# Shaping a minibinder against ribosome-binding factor A

The target was ribosome-binding factor A from Desulfobacterales, a bacterial protein that helps the small ribosomal subunit mature.

Target sequence, possibly a single domain: MKSYKRSSRVQSKILSSVADLIKKKVNDPRLEMATVTGVKMSDDLHDAYIYFTVYSTGSDRKRLQDEAMEGFDSASGFIRKLLAKQLGVRYMPKIRFIHDI

Starting minibinder, 93 residues: SIDKLAEMFVEVFRAMLKHGALTEDLLIDLFDRTLKKISKDEAVELLKRVVKKVAERLEFSEDEKETIKRVYEKLAEKYGIDEVLEVVRKNLQ

Predicted complex (target, then binder):
């Protein structure tokens, strides 16, 4: 069996879960205008990079971007905990939020 | 400013494509947050502009085209705007 797609499967699970968790479980107004655009796992599955962008057409996009990053940083431990529970993994990767342009 | 909204949606589509994350759940969540706040006529205009722009500017696999079509079908049913379906079919053959 070819296993080179293992990180892809974990990426897909995190991707499907994280947007829902942010919407339903993370009650932080700084994240209301953020949308997840991707997840990438390191090859050793120790790190997960969660990409996001802020949805805004106004002149306040930079401010919302900074606020979203602060919100993600504040909630990262909580988000990691919830993801670990949903994935049922023994060792949850570190998560890092990256603004996507 | 429906056109500015459409431009922002194109950039989100581009980012999702870059990461292989053009999924039904993410697209519905993206659209719902906007469509809840605008009129039916504005929603039709936005969805038409988005599909025309993404079809013109981005390349999709067959699976990604099917995902977009399913998203538009669900949004059309949810918001009562079936007239967008012809535009998606025409542009994402």
């Amino acid at each position: 069996m070819k296993s080179y797609k293992r990180s892809s499967r974990v990426q897909s699970k995190i991707l499907s879960s994280v947007a829902d968790l942010i919407k339903k479980k993370v009650n932080d107004p700084r994240l209301e205008m953020a949308t997840v655009t991707g997840v990438k796992m390191s090859d050793d599955l120790h790190d997960a990079y969660i990409y996001f962008t802020v949805y805004s057409t106004g002149s306040d996009r930079k401010r919302l971007q900074d606020e979203a990053m602060e919100g993600f940083d504040s909630a990262s431990g909580f988000i990691r905990k919830l993801l670990a529970k949903q994935l049922g993994v023994r060792y949850m990767p570190k998560i890092r939020f990256i603004h996507d342009i | 400013s429906i056109d500015k909204l459409a431009e922002m949606f194109v950039e989100v589509f581009r980012a999702m494509l870059k990461h292989g994350a053009l999924t039904e759940d993410l697209l519905i969540d993206l659209f719902d947050r906007t469509l809840k706040k605008i009129s039916k006529d504005e929603a039709v205009e936005l969805l038409k502009r988005v599909v025309k722009k993404v079809a013109e500017r981005l390349e999709f696999s067959e699976d990604e085209k099917e995902t977009i079509k399913r998203v538009y079908e669900k949004l059309a049913e949810k918001y009562g705007i079936d007239e967008v379906l012809e535009v998606v079919r025409k542009n994402l053959q």

The site spanned the target's strand residues T35, T37 and Y51, loop residues Y55, T57 and D100, and helical residues L15 and K23. The binder met it mainly with its first two helices.

All structures and effects below came from computation, not from experiment. Every substitution was in the binder, and each mutant was compared with the working design, the best found up to that point.

## 1. M16→H + L30→V + R33→W

This combination was computed to be unfavorable. In helix 1, H16 added a hydrogen bond to the backbone of target V36, and in helix 2, V30 packed against target T35 and Y55. However, W33 traded arginine's hydrogen bonds to target E32, A34 and T35 for packing on M33 and Y55. Those polar contacts may have mattered more, although no substitution was isolated.

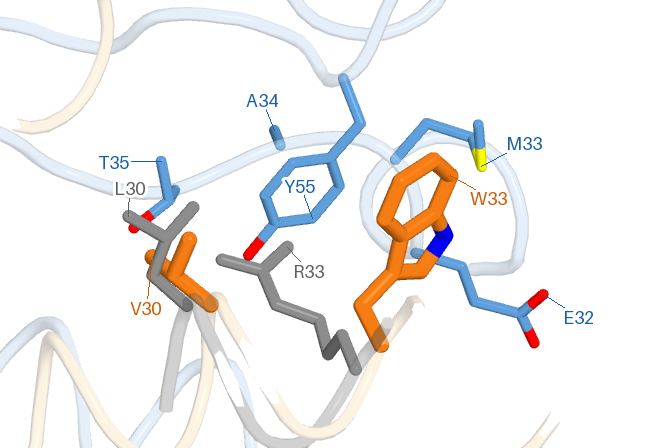
R33→W and L30→V near target E32, M33, A34, T35 and Y55, with old side chains gray, new ones orange and target residues blue. The close-ups each come from a single predicted structure, whose polar contacts are dashed; some don't hold up in repeat predictions, and the text doesn't count them.

## 2. K4→E + A21→R + E66→K

A much weaker binder was expected, and no reliable complex could be modelled. Binder K4 had rested on target T57 and loop residue A21 on target L15, while binder E66 had no steady contact. A long, charged arginine may have suited the leucine poorly, but either charge reversal could also have contributed.

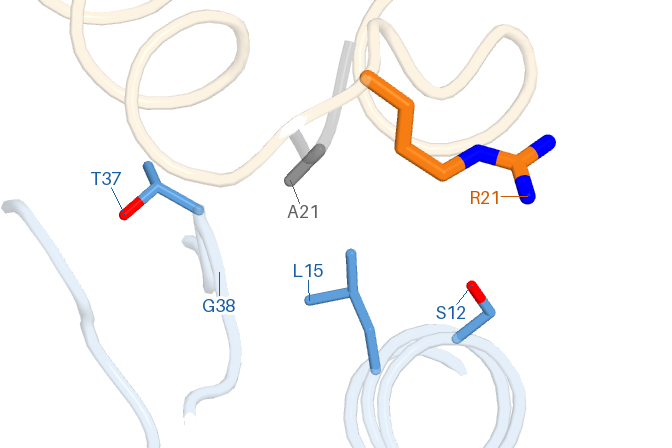
A21→R near target S12, L15, T37 and G38.

## 3. V12→I

This substitution was computed to be favorable and entered the working design. In helix 1, valine had only grazed target T35, T37 and T53, whereas isoleucine packed against T35 and T53. Its extra carbon probably filled a gap over the threonines, whose methyl groups offer nonpolar surface.

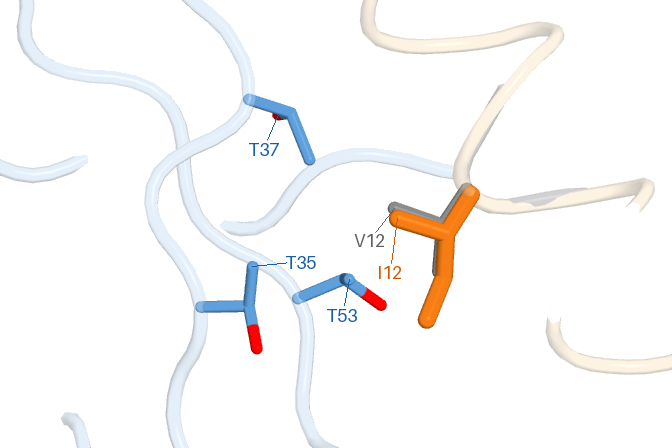
V12→I beside target T35, T37 and T53.

## 4. M8→Q

The mutant was expected to be a stronger binder and was carried forward. In helix 1, methionine had lain against target Y55, S56 and T57. Glutamine kept the Y55 contact, reached target R61 and hydrogen-bonded to the S56 backbone. An amide of similar length apparently suited a loop with an available backbone partner.

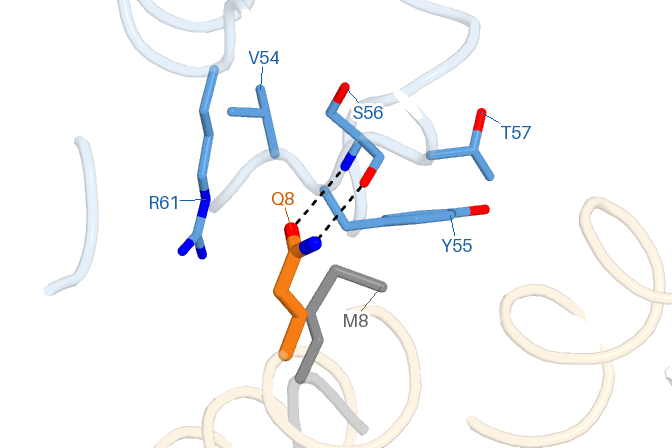
M8→Q beside target Y55, S56, T57 and R61.

## 5. R33→Q

The computed effect was neutral, so arginine stayed. Glutamine preserved the hydrogen bond to the backbone of target E32 but lost the one to A34, and binder T34 lost its bond to target Y55. Position 33 thus appeared to need no positive charge.

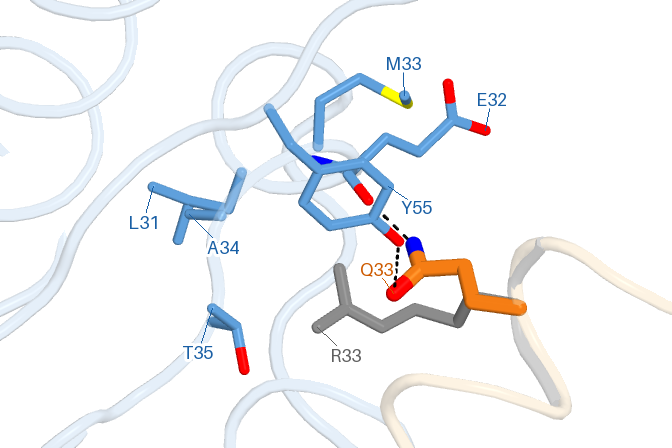
R33→Q beside target E32, A34, T35 and Y55.

## 6. H19→F

Phenylalanine was computed to be unfavorable here. Like histidine, it packed on target T37, G38 and Y51, and it also reached K40. Its ring, however, could not hydrogen-bond to target D100, suggesting that added packing did not compensate for the missing polar contact.

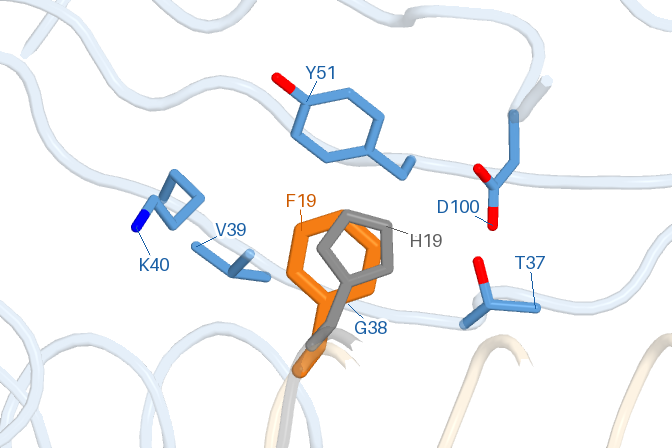
H19→F among target T37, G38, K40, Y51 and D100.

## 7. D29→N

Predicted binding was essentially unchanged, and the substitution was not kept. In the working design, this helix 2 aspartate only brushed target A19 and K23. Asparagine was similarly distant from these and from target D20, so removing the charge produced no firm contact.

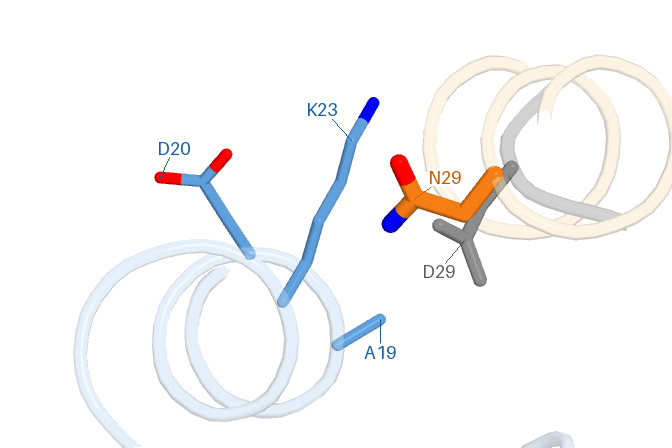
D29→N near target A19, D20 and K23.

## 8. I12→S + K18→N + H19→S

This mutant was expected to be a far weaker binder and had no dependable pose. Binder I12 had packed on target T35, T53 and Y55, while binder K18 and H19 had held target D100 by a salt bridge and a hydrogen bond. The shorter polar replacements probably undermined both patches at once.

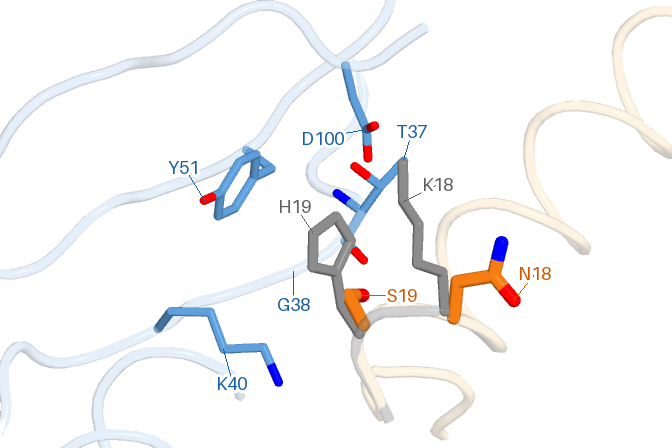
H19→S and K18→N, laid onto the earlier design's pose, near target T37, Y51 and D100.

## 9. D25→T + D29→N + R33→Q

Together, these helix 2 substitutions were computed to be favorable, and all three joined the working design. Binder N29 now hydrogen-bonded to target D20, and Q33 to target Y55 and the E32 backbone, while T25 only skimmed target S16 and D20.

D29→N and R33→Q had each been neutral alone, so the gain came from D25→T or from the combination. Removing two negative charges near target D20 may have eased repulsion.

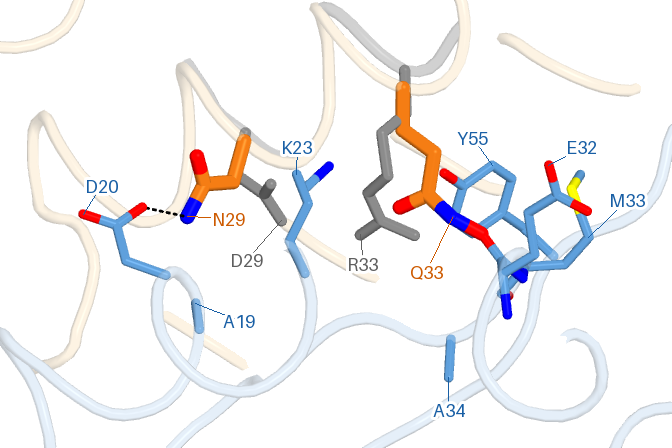
R33→Q and D29→N near target A19, D20, K23, E32 and Y55.

## 10. F9→I + L26→I + Q33→F

The computed effect was strongly unfavorable. Binder I9 still touched target Y55, and I26 kept target L15 while exchanging V36 for A19. Binder F33 replaced two hydrogen bonds with packing, and the salt bridge from binder K37 to target E32 disappeared. As in mutant 1, an aromatic residue at position 33 accompanied a loss, though its share was uncertain.

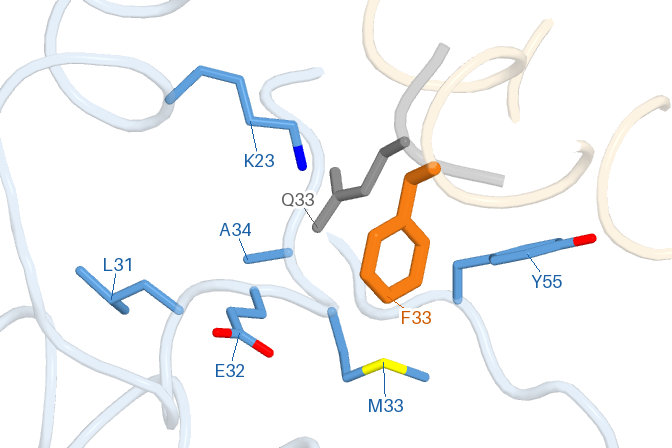
Q33→F beside target E32, M33, A34 and Y55.

## 11. K18→P

Proline was expected to make a much weaker binder. The lysine's salt bridge to target D100 vanished, as did the hydrogen bond from binder H19 to the same aspartate. Proline lacks a backbone NH and may also have distorted helix 1, so the loss could not be assigned to charge alone.

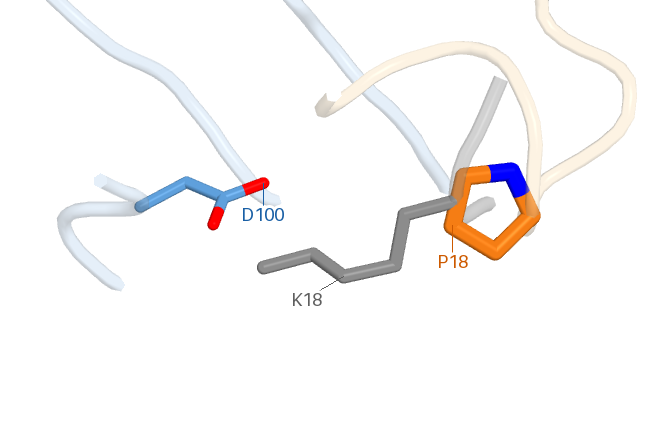
K18→P near target D100.

## 12. I12→W + H19→N + L30→M

These substitutions were computed to be highly unfavorable, leaving no trustworthy pose. Binder I12 and L30 had both packed on target T35 and Y55. Tryptophan may have overfilled that shared space, while asparagine may have been too small to reproduce histidine's contacts with target Y51 and D100.

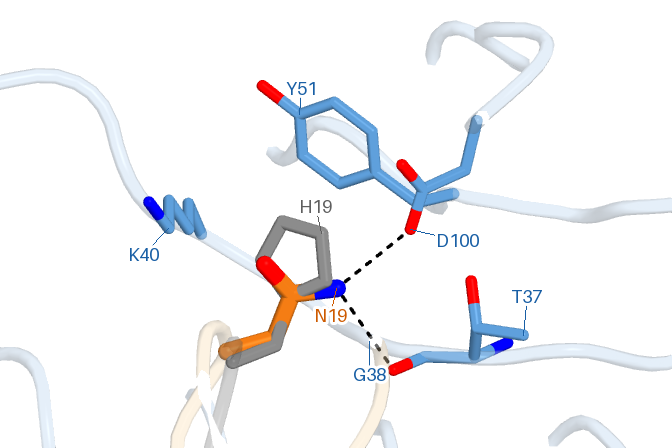
H19→N near target T37, G38, Y51 and D100.

## 13. L5→Q + F9→L + A15→Q

A weaker binder was expected from this helix 1 combination. Binder Q5 gained a hydrogen bond to target Y55, L9 stayed against that ring, and Q15 extended from target T37 to D100. Meanwhile, binder L30 and Q33 lost their contacts with Y55. The rearrangement around the tyrosine may have cost more than it supplied.

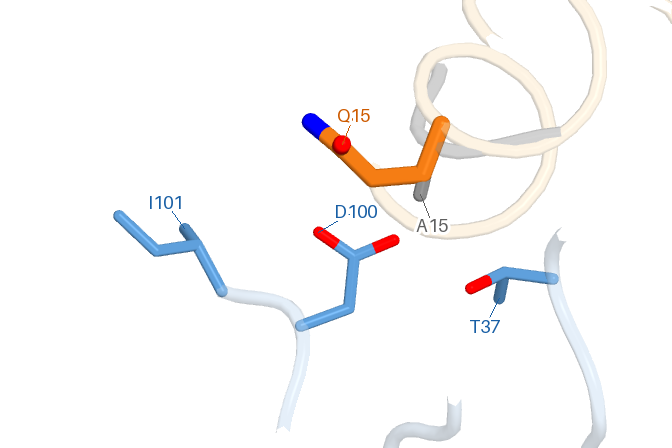
A15→Q beside target T37, D100 and I101.

## 14. A15→Y + L26→Y + K37→L

This set was computed to be very unfavorable, and its placement on the target was unresolved. Tyrosines replaced binder A15, which had touched target T37, and binder L26, which had packed on target L15 and V36. The rings may have crowded the interface, and leucine could not preserve binder K37's salt bridge to target E32.

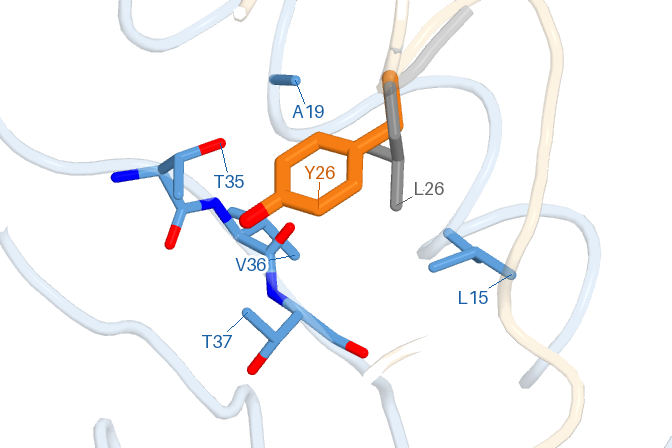
L26→Y, laid onto the earlier design's pose, near target L15, A19 and V36.

## 15. G20→L

The mutant was expected to bind about as well as the working design and was set aside. The loop glycine had scarcely touched target L15, and leucine found no steady partner. Hydrogen bonds appeared at binder Q33, T34 and K37 without a net predicted benefit.

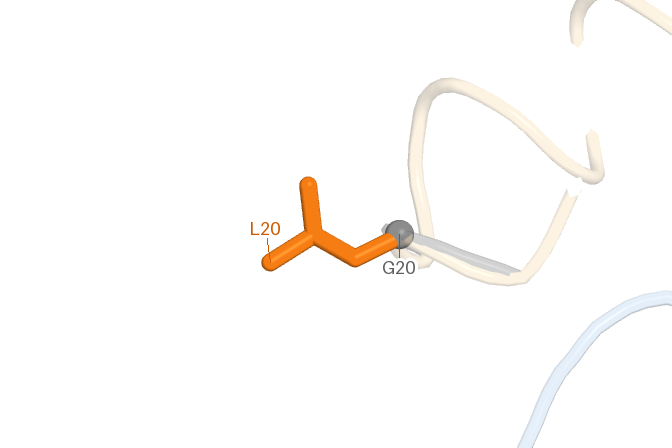
G20→L, with no target residue close enough to be drawn.

## 16. H19→Q + Q33→R + I68→V

Computation rated this mutant markedly unfavorable. Binder Q19 retained histidine's packing but not its hydrogen bond to target D100, and binder K18 lost its salt bridge there too. Binder R33 bonded to the backbone of target A34 instead of to E32 and Y55, while position 68 remained outside the interface. Releasing D100 was a plausible cause, echoing mutant 11.

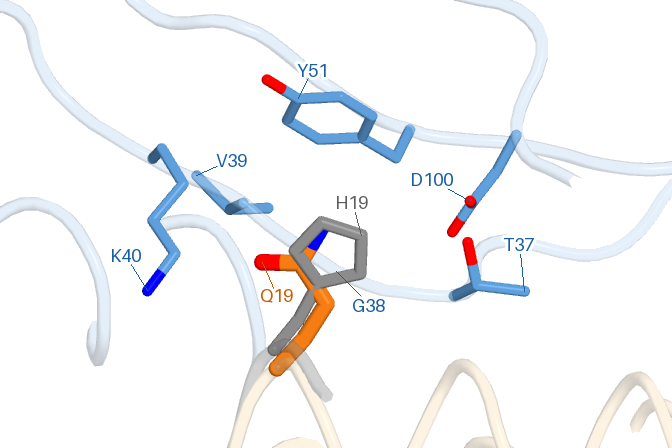
H19→Q among target T37, G38, K40, Y51 and D100.

## 17. A15→L + T34→I + R70→E

This mutant was expected to be a stronger binder and became the working design. Where alanine had touched only target T37, leucine also packed on T53, D100 and I101. Binder K18, N29 and Q33 gained hydrogen bonds to the backbones of target I101, A19 and A34, respectively.

Binder I34 only grazed target Y55 and T57, and E70 in helix 4 made no steady contact. Leucine's nonpolar bulk was therefore the most visible explanation, but it was never tested alone.

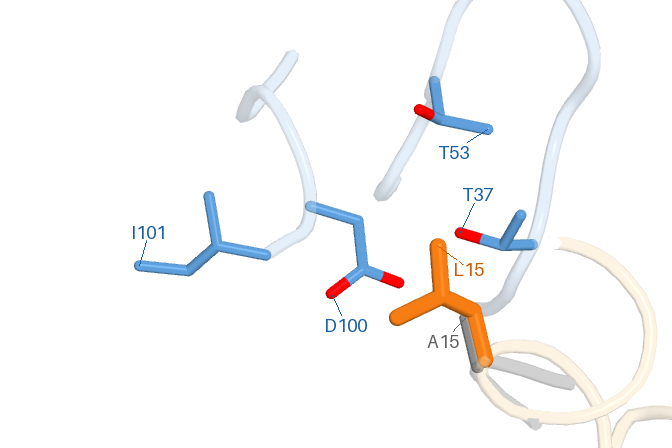
A15→L beside target T37, T53, D100 and I101.

## What the predictions favored

The best design overall carried M8→Q + V12→I + A15→L + D25→T + D29→N + R33→Q + T34→I + R70→E. It had a confidently modelled interface and was expected to be a much stronger binder than the starting design.

Final sequence: SIDKLAEQFVEIFRLMLKHGALTETLLINLFDQILKKISKDEAVELLKRVVKKVAERLEFSEDEKETIKEVYEKLAEKYGIDEVLEVVRKNLQ

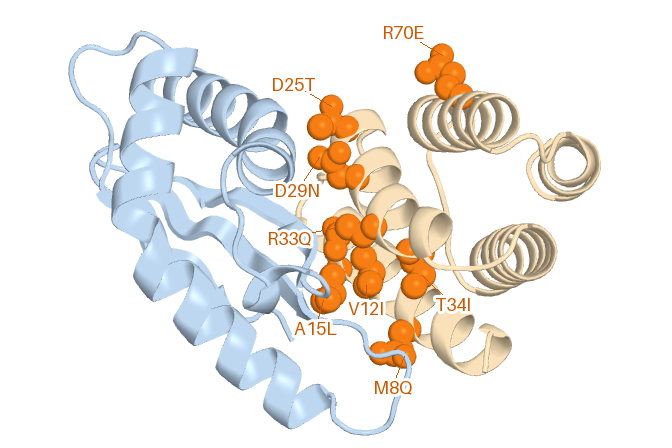
The final complex, with the target pale blue, the binder pale orange and side chains that differ from the start as orange spheres.

The predictions favored medium-sized aliphatic side chains over the target's strands: isoleucine at binder position 12 and, with less direct evidence, leucines at 15, 26 and 30. Binder L5 and F9 covered target Y55, while glutamine at 8 combined packing with a backbone hydrogen bond.

Around this core, the preferred contacts were polar. Binder K18 and H19 held target D100, with histidine also packing on Y51. In helix 2, neutral T25, N29 and Q33 were favored as a group, while binder D32 and K37 formed salt bridges with target K23 and E32.

The predictions argued against proline at 18 and against replacing H19. More tentatively, because these came only in combinations, they disfavored large aromatic residues at 12, 15, 26 and 33. Added packing was most promising when it left the hydrogen bonds and the salt bridge to target D100 intact.